The target is 8-oxo-dGTP diphosphatase from Candidatus Terrybacteria, and the binder is a nanobody; residues are numbered sequentially along each chain as shown.

Target sequence: MLEIVPVIVAAIENREGKLLLMKRAPHKKWAPNVWNIVSGHIEENEEPHTAALREIEEETGLDVTLTQEYPIYDVDYEGKTWRTWAYRFQTAQDAPRLNDEHVAYQWVYADEIYSYEILPIVFEDLKQMGYIS

Starting nanobody: EVQLVESGGGLVQPGGSLRLSCAASGGTSSVNVMGWFRQAPGKEREFVAAILVSMGPAAYADSVKGRFTISADNSKNTAYLQMNSLKPEDTAVYYCAKIYYSDYIDWGQGTLVTVSS

Co-folded model of the target and the binder:
């Protein structure tokens, strides 16, 4: 049995249907100043949707309502299985309260996604969630 | 085990160009982010560029935008870094990396790039 590395990704939309992108802080060693979506590890004995809500609170402070769950996707890597739970949420709030991991945010339409310099792996997540083909 | 084989480092004058290559082997992942970090003497390793090999989107450090271009050949599981308009500040050991989320990075052995007049 391969070791599971469980993670979540969360797409947050405003009432206009725009996706929240957040700009990684300059102090990040990996891809500083590059755009991202909410993601994080699922903690021991934590349900995946609970982890998504925890990461959303930590990274954005937004109150959200779950609108869609996506099929789990796995990628095997060096004897581990990276298991991703992907969720779509909606918020009625206009602006997140970012922590020190991010320095800016933008609400973007799906057809604007390729005009942003986003973490490359996030494009796979966006494809799995149907934002891009 | 993932193995990363880098090539293309060397000595070049300021304003010159070099092309780095990195071939990855031994992995089983269908999702593949490859890139480069660099480490100058006395400094910490810093991000340079990365690309999603299967789809093509890339990201760059601000210090190299407009001068460096990362590209990939998915059929060869290989990433390339074209470095133009090189400056003495670009002198570093360049490490190829295979990246699966920010928590896991596999490293190559590094290739030295020296930019000096």
């Amino acid at each position: 049995m391969l070791e599971i590395v469980p993670v979540i990704v969360a797409a947050i939309e405003n009432r206009e249907g725009k996706l929240l992108l957040m700009k990684r802080a300059p102090h990040k060693k990996w891809a500083p100043n590059v755009w991202n979506i909410v993601s994080g590890h699922i903690e021991e004995n934590e349900e995946p949707h609970t982890a998504a809500l925890r990461e959303i609170e930590e990274e954005t402070g937004l109150d959200v309502t779950l609108t869609q769950e996506y099929p789990i996707y796995d990628v095997d890597y060096e004897g581990k299985t990276w298991r991703t739970w992907a969720y779509r949420f909606q918020t009625a709030q206009d602006a997140p309260r970012l922590n020190d991991e991010h320095v800016a945010y933008q609400w973007v339409y799906a057809d604007e996604i390729y005009s942003y310099e986003i973490l490359p792996i996030v494009f796979e997540d966006l494809k799995q969630m149907g934002y891009i083909s | 085990e993932v193995q990363l084989v880098e090539s293309g480092g060397g000595l070049v004058q300021p304003g010159g160009s070099l092309r780095l290559s990195c071939a990855a082997s031994g992995g089983t992942s269908s999702v593949n982010v490859m890139g480069w970090f660099r480490q100058a003497p006395g400094k910490e390793r810093e991000f340079v560029a990365a690309i999603l090999v299967s789809m093509g989107p890339a990201a760059y450090a601000d210090s190299v935008k407009g001068r460096f271009t990362i590209s990939a050949d998915n059929s060869k599981n290989t990433a390339y870094l074209q470095m133009n308009s090189l400056k003495p500040e670009d002198t570093a050991v360049y490490y190829c990396a295979k990246i699966y989320y920010s928590d896991y990075i596999d490293w190559g052995q590094g290739t030295l790039v020296t930019v000096s007049s």

Structures and binding effects alike are computed here; none has been measured.

The first candidate carries p.Val33Ile, a swap in CDR1 of the binder. In the template, Val33 rests against Pro120 and Ile121 on a target helix. The p.Val33Ile variant is predicted to show weaker binding than the template, which therefore stays unchanged. Ile33 keeps both neighbours, and binder Ser29 gains contact with target Tyr77, so the contacts do not account for the loss. The extra bulk of isoleucine may simply fit less well.

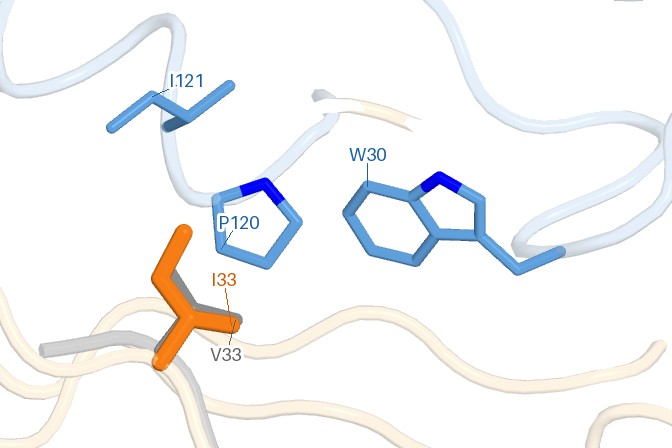
Close-up of p.Val33Ile near target residues Trp30, Pro120 and Ile121, with the old side chain in gray, the new one in orange and the target in blue. The close-ups each come from a single predicted structure, whose polar contacts are dashed; only those that persist from model to model count as bonds in the text.

The next candidate carries p.Pro57Val in CDR2. Pro57 touches one target residue, the helical Phe123. Predicted affinity for the p.Pro57Val variant goes up, and the swap is carried forward into the template. Val57 still meets Phe123 and adds target Tyr114 and Pro120. In exchange, binder Val33 loses Pro120 and binder Met55 loses Lys127. The likely reason is a broader nonpolar contact with this face of the target.

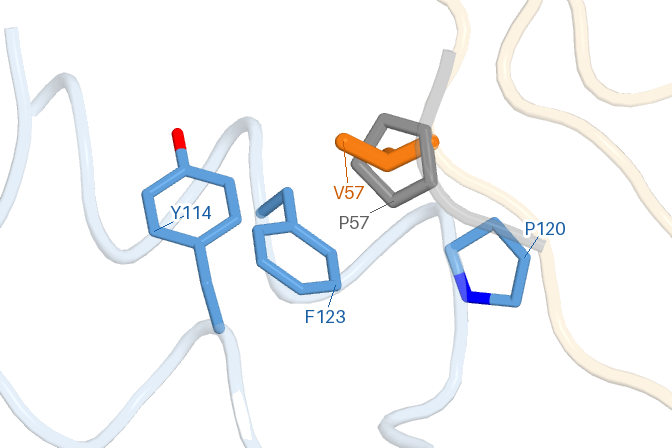
Close-up of p.Pro57Val with target residues Tyr114, Pro120 and Phe123.

Three CDR3 swaps arrive together in p.Tyr101Arg/p.Ser102Phe/p.Asp106Asn. In the template, Tyr101 lies against target Val7 and Trp82, Ser102 against target Trp30, and Asp106 sits close to target Glu78, negative beside negative. With all three swaps in place, predicted binding rises, and they join the template. Arg101 keeps Trp82 and forms a salt bridge with target Asp125. Phe102 spreads over target Val7, Ser39, Gly40, His41 and Trp82, while its backbone hydrogen-bonds to Trp30. Asn106 contacts Glu78 without a charge of its own, and the backbone of binder Val2 gains a hydrogen bond to Glu78. Opposite charges, added aromatic surface and a relieved repulsion could each contribute, but this candidate cannot separate them.

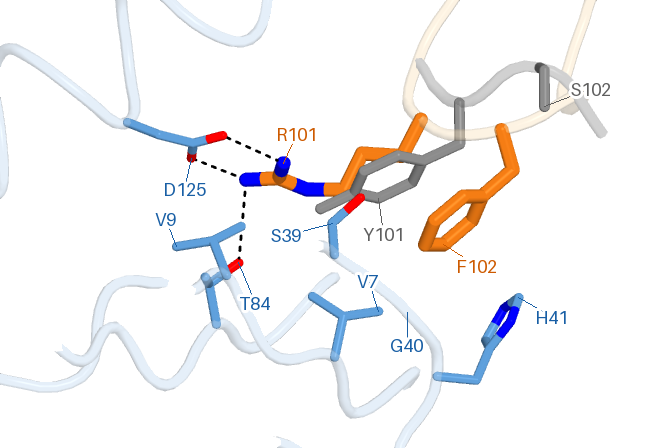
Close-up of p.Tyr101Arg and p.Ser102Phe with target residues Val7, Val9, Ser39, Gly40, His41, Thr84 and Asp125.

The next candidate, p.Phe102Asn/p.Asp103Lys/p.Tyr104Thr, also changes CDR3. Phe102 has the broad contacts just described, Asp103 only grazes target Trp30, and Tyr104 lies against target Tyr77 and Trp82. The computed consequence of the three swaps is that binding holds at about the template's level, so they are not adopted. Asn102 retains only Trp30, Lys103 now meets Trp82, and Thr104 has no lasting contact with the target. The backbone hydrogen bond from binder Lys98 to Tyr77 is also lost. Against this, binder Ser29 and Ile105 gain Tyr77, and Arg101 gains Val7. These new contacts may offset the lost aromatic surface, though the separate effects remain unknown.

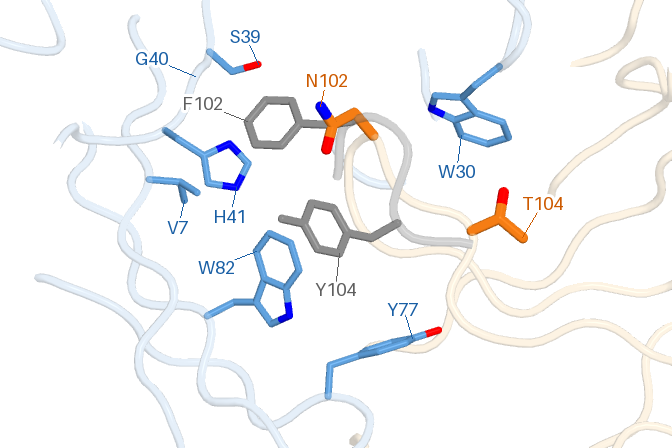
Close-up of p.Phe102Asn and p.Tyr104Thr with target residues Val7, Trp30, Ser39, Gly40, His41, Tyr77 and Trp82.

A single CDR3 swap follows, p.Asn106Asp, at a position where Asn106 touches target Glu78. Variant p.Asn106Asp has a modelled target affinity similar to the template's, and the template keeps asparagine. Asp106 again places a negative charge near Glu78, and the backbone hydrogen bonds from binder Val2 to Glu78 and from binder Phe102 to Trp30 disappear. A penalty might be expected from these changes, but none is predicted, and the contacts do not say why. The charge at 106 therefore appears to matter little in this setting.

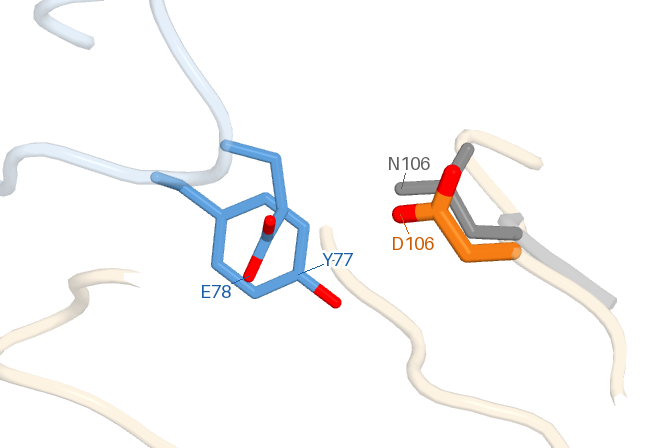
Close-up of p.Asn106Asp with target residues Tyr77 and Glu78.

The candidate p.Ser30Glu/p.Ala58Gly/p.Tyr104Phe spreads its swaps over all three CDRs. Ser30 in CDR1 makes only slight contact with target Val75, and Ala58 in CDR2 is equally marginal against Glu117 and Pro120. Tyr104 in CDR3 lies against Tyr77 and Trp82. This variant is expected to show binding on par with the template, which is retained. Glu30 now lies at the fringe of Asp74 and Asp76, Gly58 keeps its faint contacts, and Phe104 adds target Lys80 to its two aromatic neighbours. Binder Val33 gains Pro120 while Val57 loses it. Phe104 preserves the aromatic ring, which may help explain the small net change, but the swaps are not resolved individually.

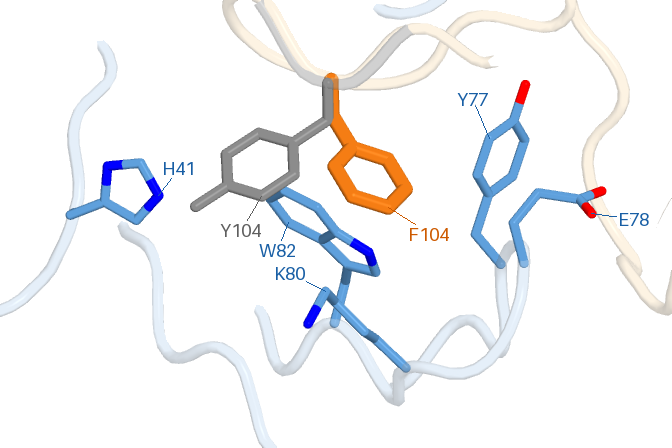
Close-up of p.Tyr104Phe with target residues His41, Tyr77, Glu78, Lys80 and Trp82.

Next comes p.Ile99Ser in CDR3. Ile99 lies against target Trp30, and its backbone hydrogen-bonds to Tyr77. Predicted affinity for the p.Ile99Ser variant goes up, and serine enters the template. Ser99 keeps both interactions. Around it, binder Val33 and Ala97 gain Trp30 and Phe37 gains target Lys29, although the backbone hydrogen bond from Phe102 to Trp30 is lost. A smaller side chain at 99 may let its neighbours settle more closely around the tryptophan.

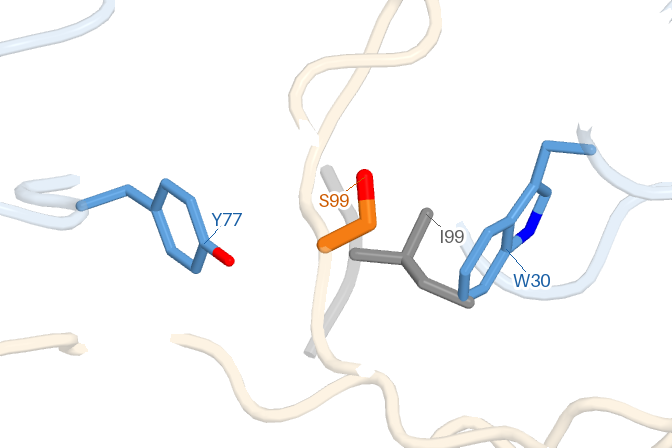
Close-up of p.Ile99Ser with target residues Trp30 and Tyr77.

One residue earlier in CDR3, p.Lys98Val replaces a lysine whose side chain lies along target Tyr77 and whose backbone hydrogen-bonds to the same residue. With p.Lys98Val in place, predicted binding falls, and the template keeps lysine. Val98 retains the backbone hydrogen bond but loses the side-chain contact. The shorter valine probably cannot cover the tyrosine as the long lysine chain does.

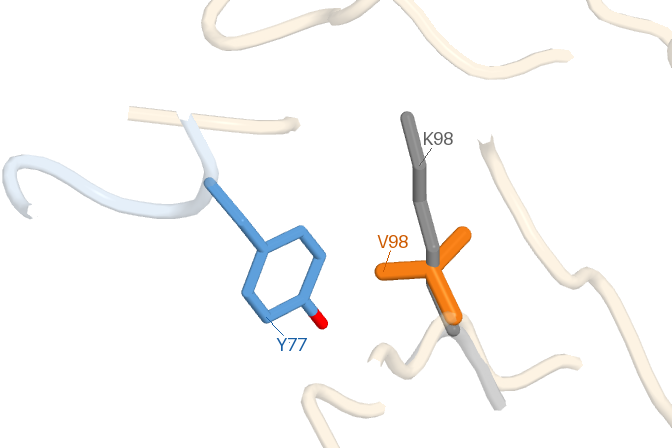
Close-up of p.Lys98Val with target residue Tyr77.

The candidate p.Arg101Glu reverses the charge at a CDR3 position where Arg101 contacts target Trp82 and forms a salt bridge with target Asp125. The computed consequence is that binding worsens by a large margin, so the swap is dropped. Glu101 still meets Trp82, but the salt bridge is gone. Binder Ala97 also loses Trp30, and Phe102 loses Val7 and Gly40. The likely cause is electrostatic, since glutamate brings a negative charge towards an aspartate that arginine had been pairing with.

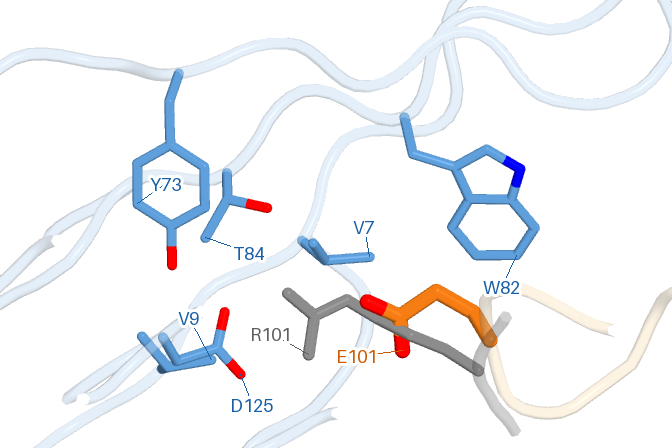
Close-up of p.Arg101Glu with target residues Val7, Val9, Tyr73, Trp82, Thr84 and Asp125.

Three swaps make up p.Ala50Gln/p.Tyr100Asn/p.Asn106Ser. Ala50 in CDR2 sits against target Trp30. In CDR3, Tyr100 touches target Val75, Tyr77, Trp82 and Ile121, and Asn106 hydrogen-bonds with Tyr77. This variant has a modelled target affinity far lower than the template's, and none of its swaps is kept. The model does not settle on a reliable placement, so no new contacts can be read. Losing the aromatic ring at 100 and adding polar bulk at 50 are both plausible causes, but the candidate does not distinguish them.

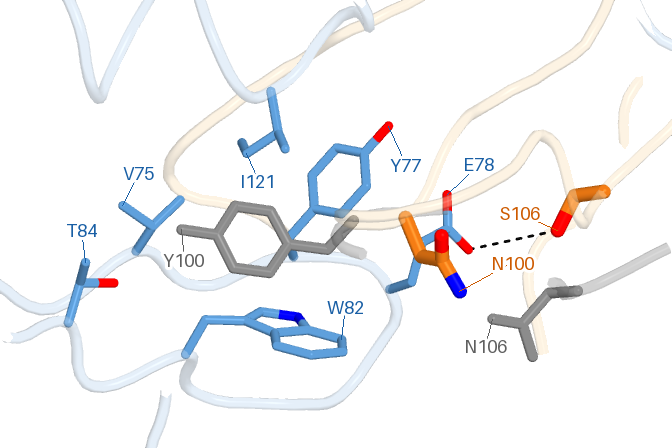
Close-up of p.Tyr100Asn and p.Asn106Ser with target residues Val75, Tyr77, Glu78, Trp82, Thr84 and Ile121.

The swap p.Asp103Ser concerns a CDR3 residue that makes only marginal contact with target Lys29 and Trp30. The p.Asp103Ser variant is predicted to show weaker binding than the template, which stays as it is. Ser103 shifts its slight contact to Trp82, and the backbone hydrogen bond from binder Val2 to Glu78 is lost. Yet binder Val31 gains Glu124, Met55 gains Ile132, and Glu44 forms a salt bridge with Lys29. The contacts do not clearly explain the drop in the prediction.

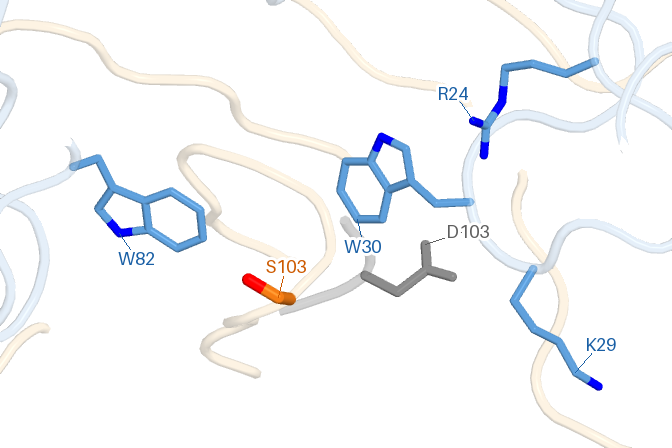
Close-up of p.Asp103Ser with target residues Arg24, Lys29, Trp30 and Trp82.

In CDR2, p.Ala59Arg replaces a small residue set against target Val34, Glu117 and Pro120. Predicted affinity for the p.Ala59Arg variant goes down sharply, and alanine remains in the template. No dependable position on the target emerges for this variant, so its contacts cannot be described. A long, charged side chain is probably too large for the space that alanine occupies.

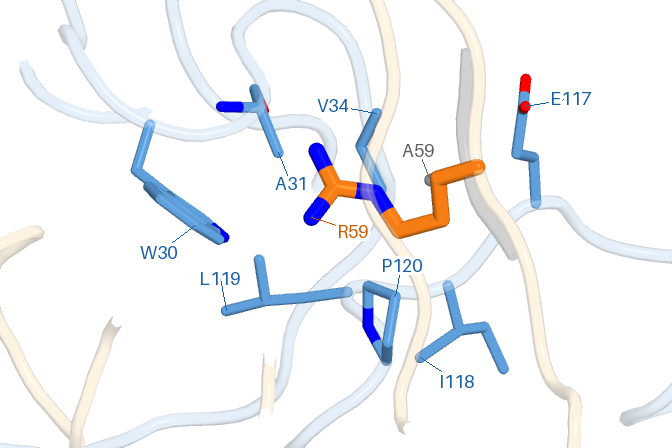
Close-up of p.Ala59Arg, laid onto the earlier design's pose, with target residues Trp30, Ala31, Val34, Glu117, Ile118, Leu119 and Pro120.

The candidate p.Tyr100Trp/p.Arg101Ser/p.Tyr104Phe returns to CDR3. Tyr100 touches target Val75, Tyr77, Trp82 and Ile121; Arg101 contacts Trp82 and pairs with Asp125; Tyr104 lies against Trp82. With these swaps in place, predicted binding falls steeply, and the template is unchanged. Trp100 keeps all four neighbours, Ser101 keeps only Trp82, and Phe104 moves to Tyr77 and Glu78. Binder Phe102 exchanges Val7 and Gly40 for Trp30 and Leu119, Met55 gains Ile132, and Val2 loses its backbone hydrogen bond to Glu78. The missing salt bridge to Asp125 is a reasonable suspect, but the three swaps are not separated.

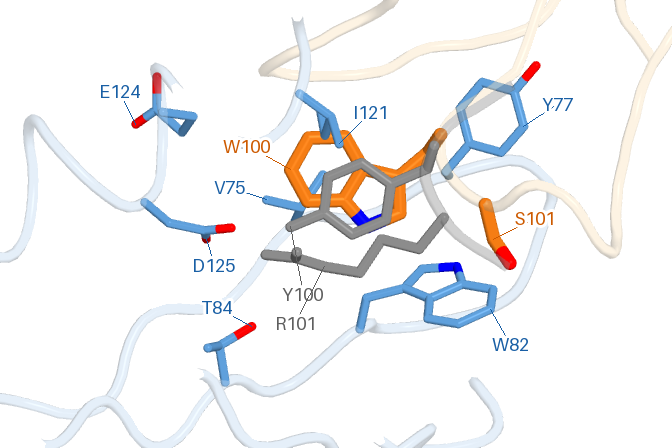
Close-up of p.Tyr100Trp and p.Arg101Ser with target residues Val75, Tyr77, Trp82, Thr84, Ile121, Glu124 and Asp125.

In CDR1, p.Val31Phe enlarges a side chain that touches target Val75. The computed consequence is that binding worsens, and valine is retained. Phe31 keeps Val75 and adds Ile121 and Glu124, so a count of neighbours would suggest the opposite result. The larger ring may fit this spot poorly, though the contacts themselves do not show it.

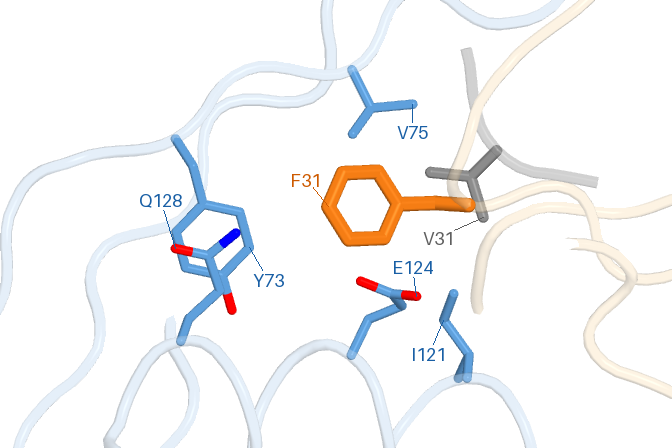
Close-up of p.Val31Phe with target residues Tyr73, Val75, Ile121, Glu124 and Gln128.

The CDR2 swap p.Leu52Ala trims a side chain that rests against target Pro120. Variant p.Leu52Ala has a modelled target affinity far lower than the template's, and leucine stays. Ala52 still reaches Pro120, while binder Val31 and Met55 both gain Glu124. These additions do not compensate in the prediction, probably because alanine offers much less nonpolar surface than leucine.

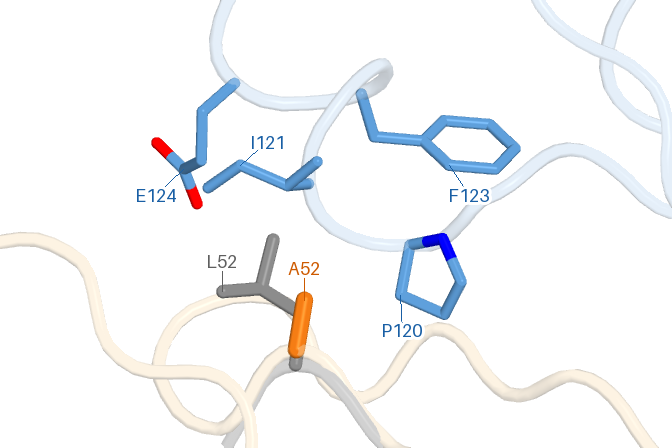
Close-up of p.Leu52Ala with target residues Pro120, Ile121, Phe123 and Glu124.

The candidate p.Tyr104Leu exchanges a CDR3 tyrosine that lies against target Trp82. It is expected to show binding on par with the template, and tyrosine is kept. Leu104 still contacts Trp82, although the backbone hydrogen bond from binder Val2 to Glu78 is lost. A nonpolar side chain of moderate size appears sufficient here, with no evident need for an aromatic ring.

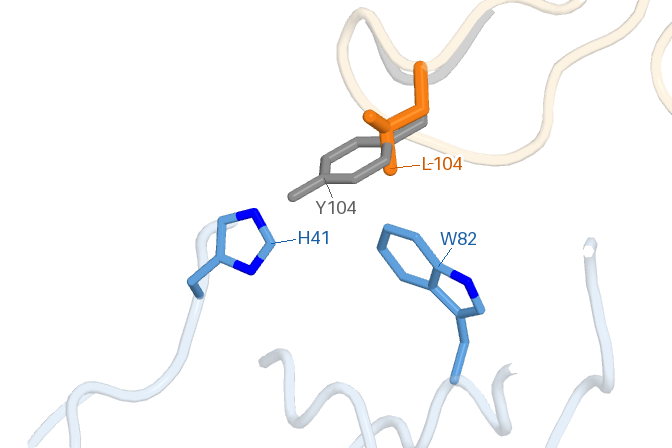
Close-up of p.Tyr104Leu with target residues His41 and Trp82.

The overall best design is the starting nanobody carrying p.Pro57Val/p.Ile99Ser/p.Tyr101Arg/p.Ser102Phe/p.Asp106Asn, and its predicted binding is far stronger than that of the unmodified start.

Final nanobody: EVQLVESGGGLVQPGGSLRLSCAASGGTSSVNVMGWFRQAPGKEREFVAAILVSMGVAAYADSVKGRFTISADNSKNTAYLQMNSLKPEDTAVYYCAKSYRFDYINWGQGTLVTVSS

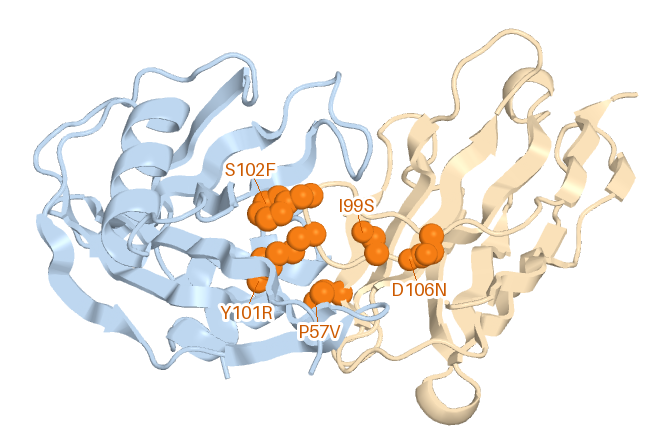
The whole final complex, with the target in pale blue, the binder in pale orange and the side chains that differ from the start shown as orange spheres.

The predictions favor a binder that surrounds the target's aromatic residues Trp30, Tyr77 and Trp82, and also covers the helix around Pro120 and Phe123. On the helix side, position 52 needs the nonpolar bulk of leucine, and position 57 does better with valine than with proline. Position 59 calls for a small residue such as alanine, while 31 and 33 favor valine over the larger side chains tried there.

In CDR3, position 101 most clearly wants a positive charge opposite Asp125. Reversing that charge alone is predicted to be very costly, and the serine variant, though tested only in company, is consistent with this. Lysine is preferred to valine at 98, beside Tyr77, and small, polar serine to isoleucine at 99, beside Trp30. Position 103 favors aspartate over serine, for reasons the contacts leave open; lysine there was tolerated alongside other swaps.

Other positions call for more caution. Phe102 makes broad contacts, but it arrived with other swaps, and a set that removed it held level in the predictions, so its own value is unproven. Position 104 tolerates leucine, and position 106 accepts asparagine or aspartate about equally. Ala50 and Tyr100 are best left alone for now, since they were changed only within sets that fared badly.

The main things to avoid are a negative charge at 101, a long charged side chain at 59 and a trimmed side chain at 52. Added contacts alone are a poor guide, as phenylalanine at 31 touches more of the target and is still predicted to bind less well.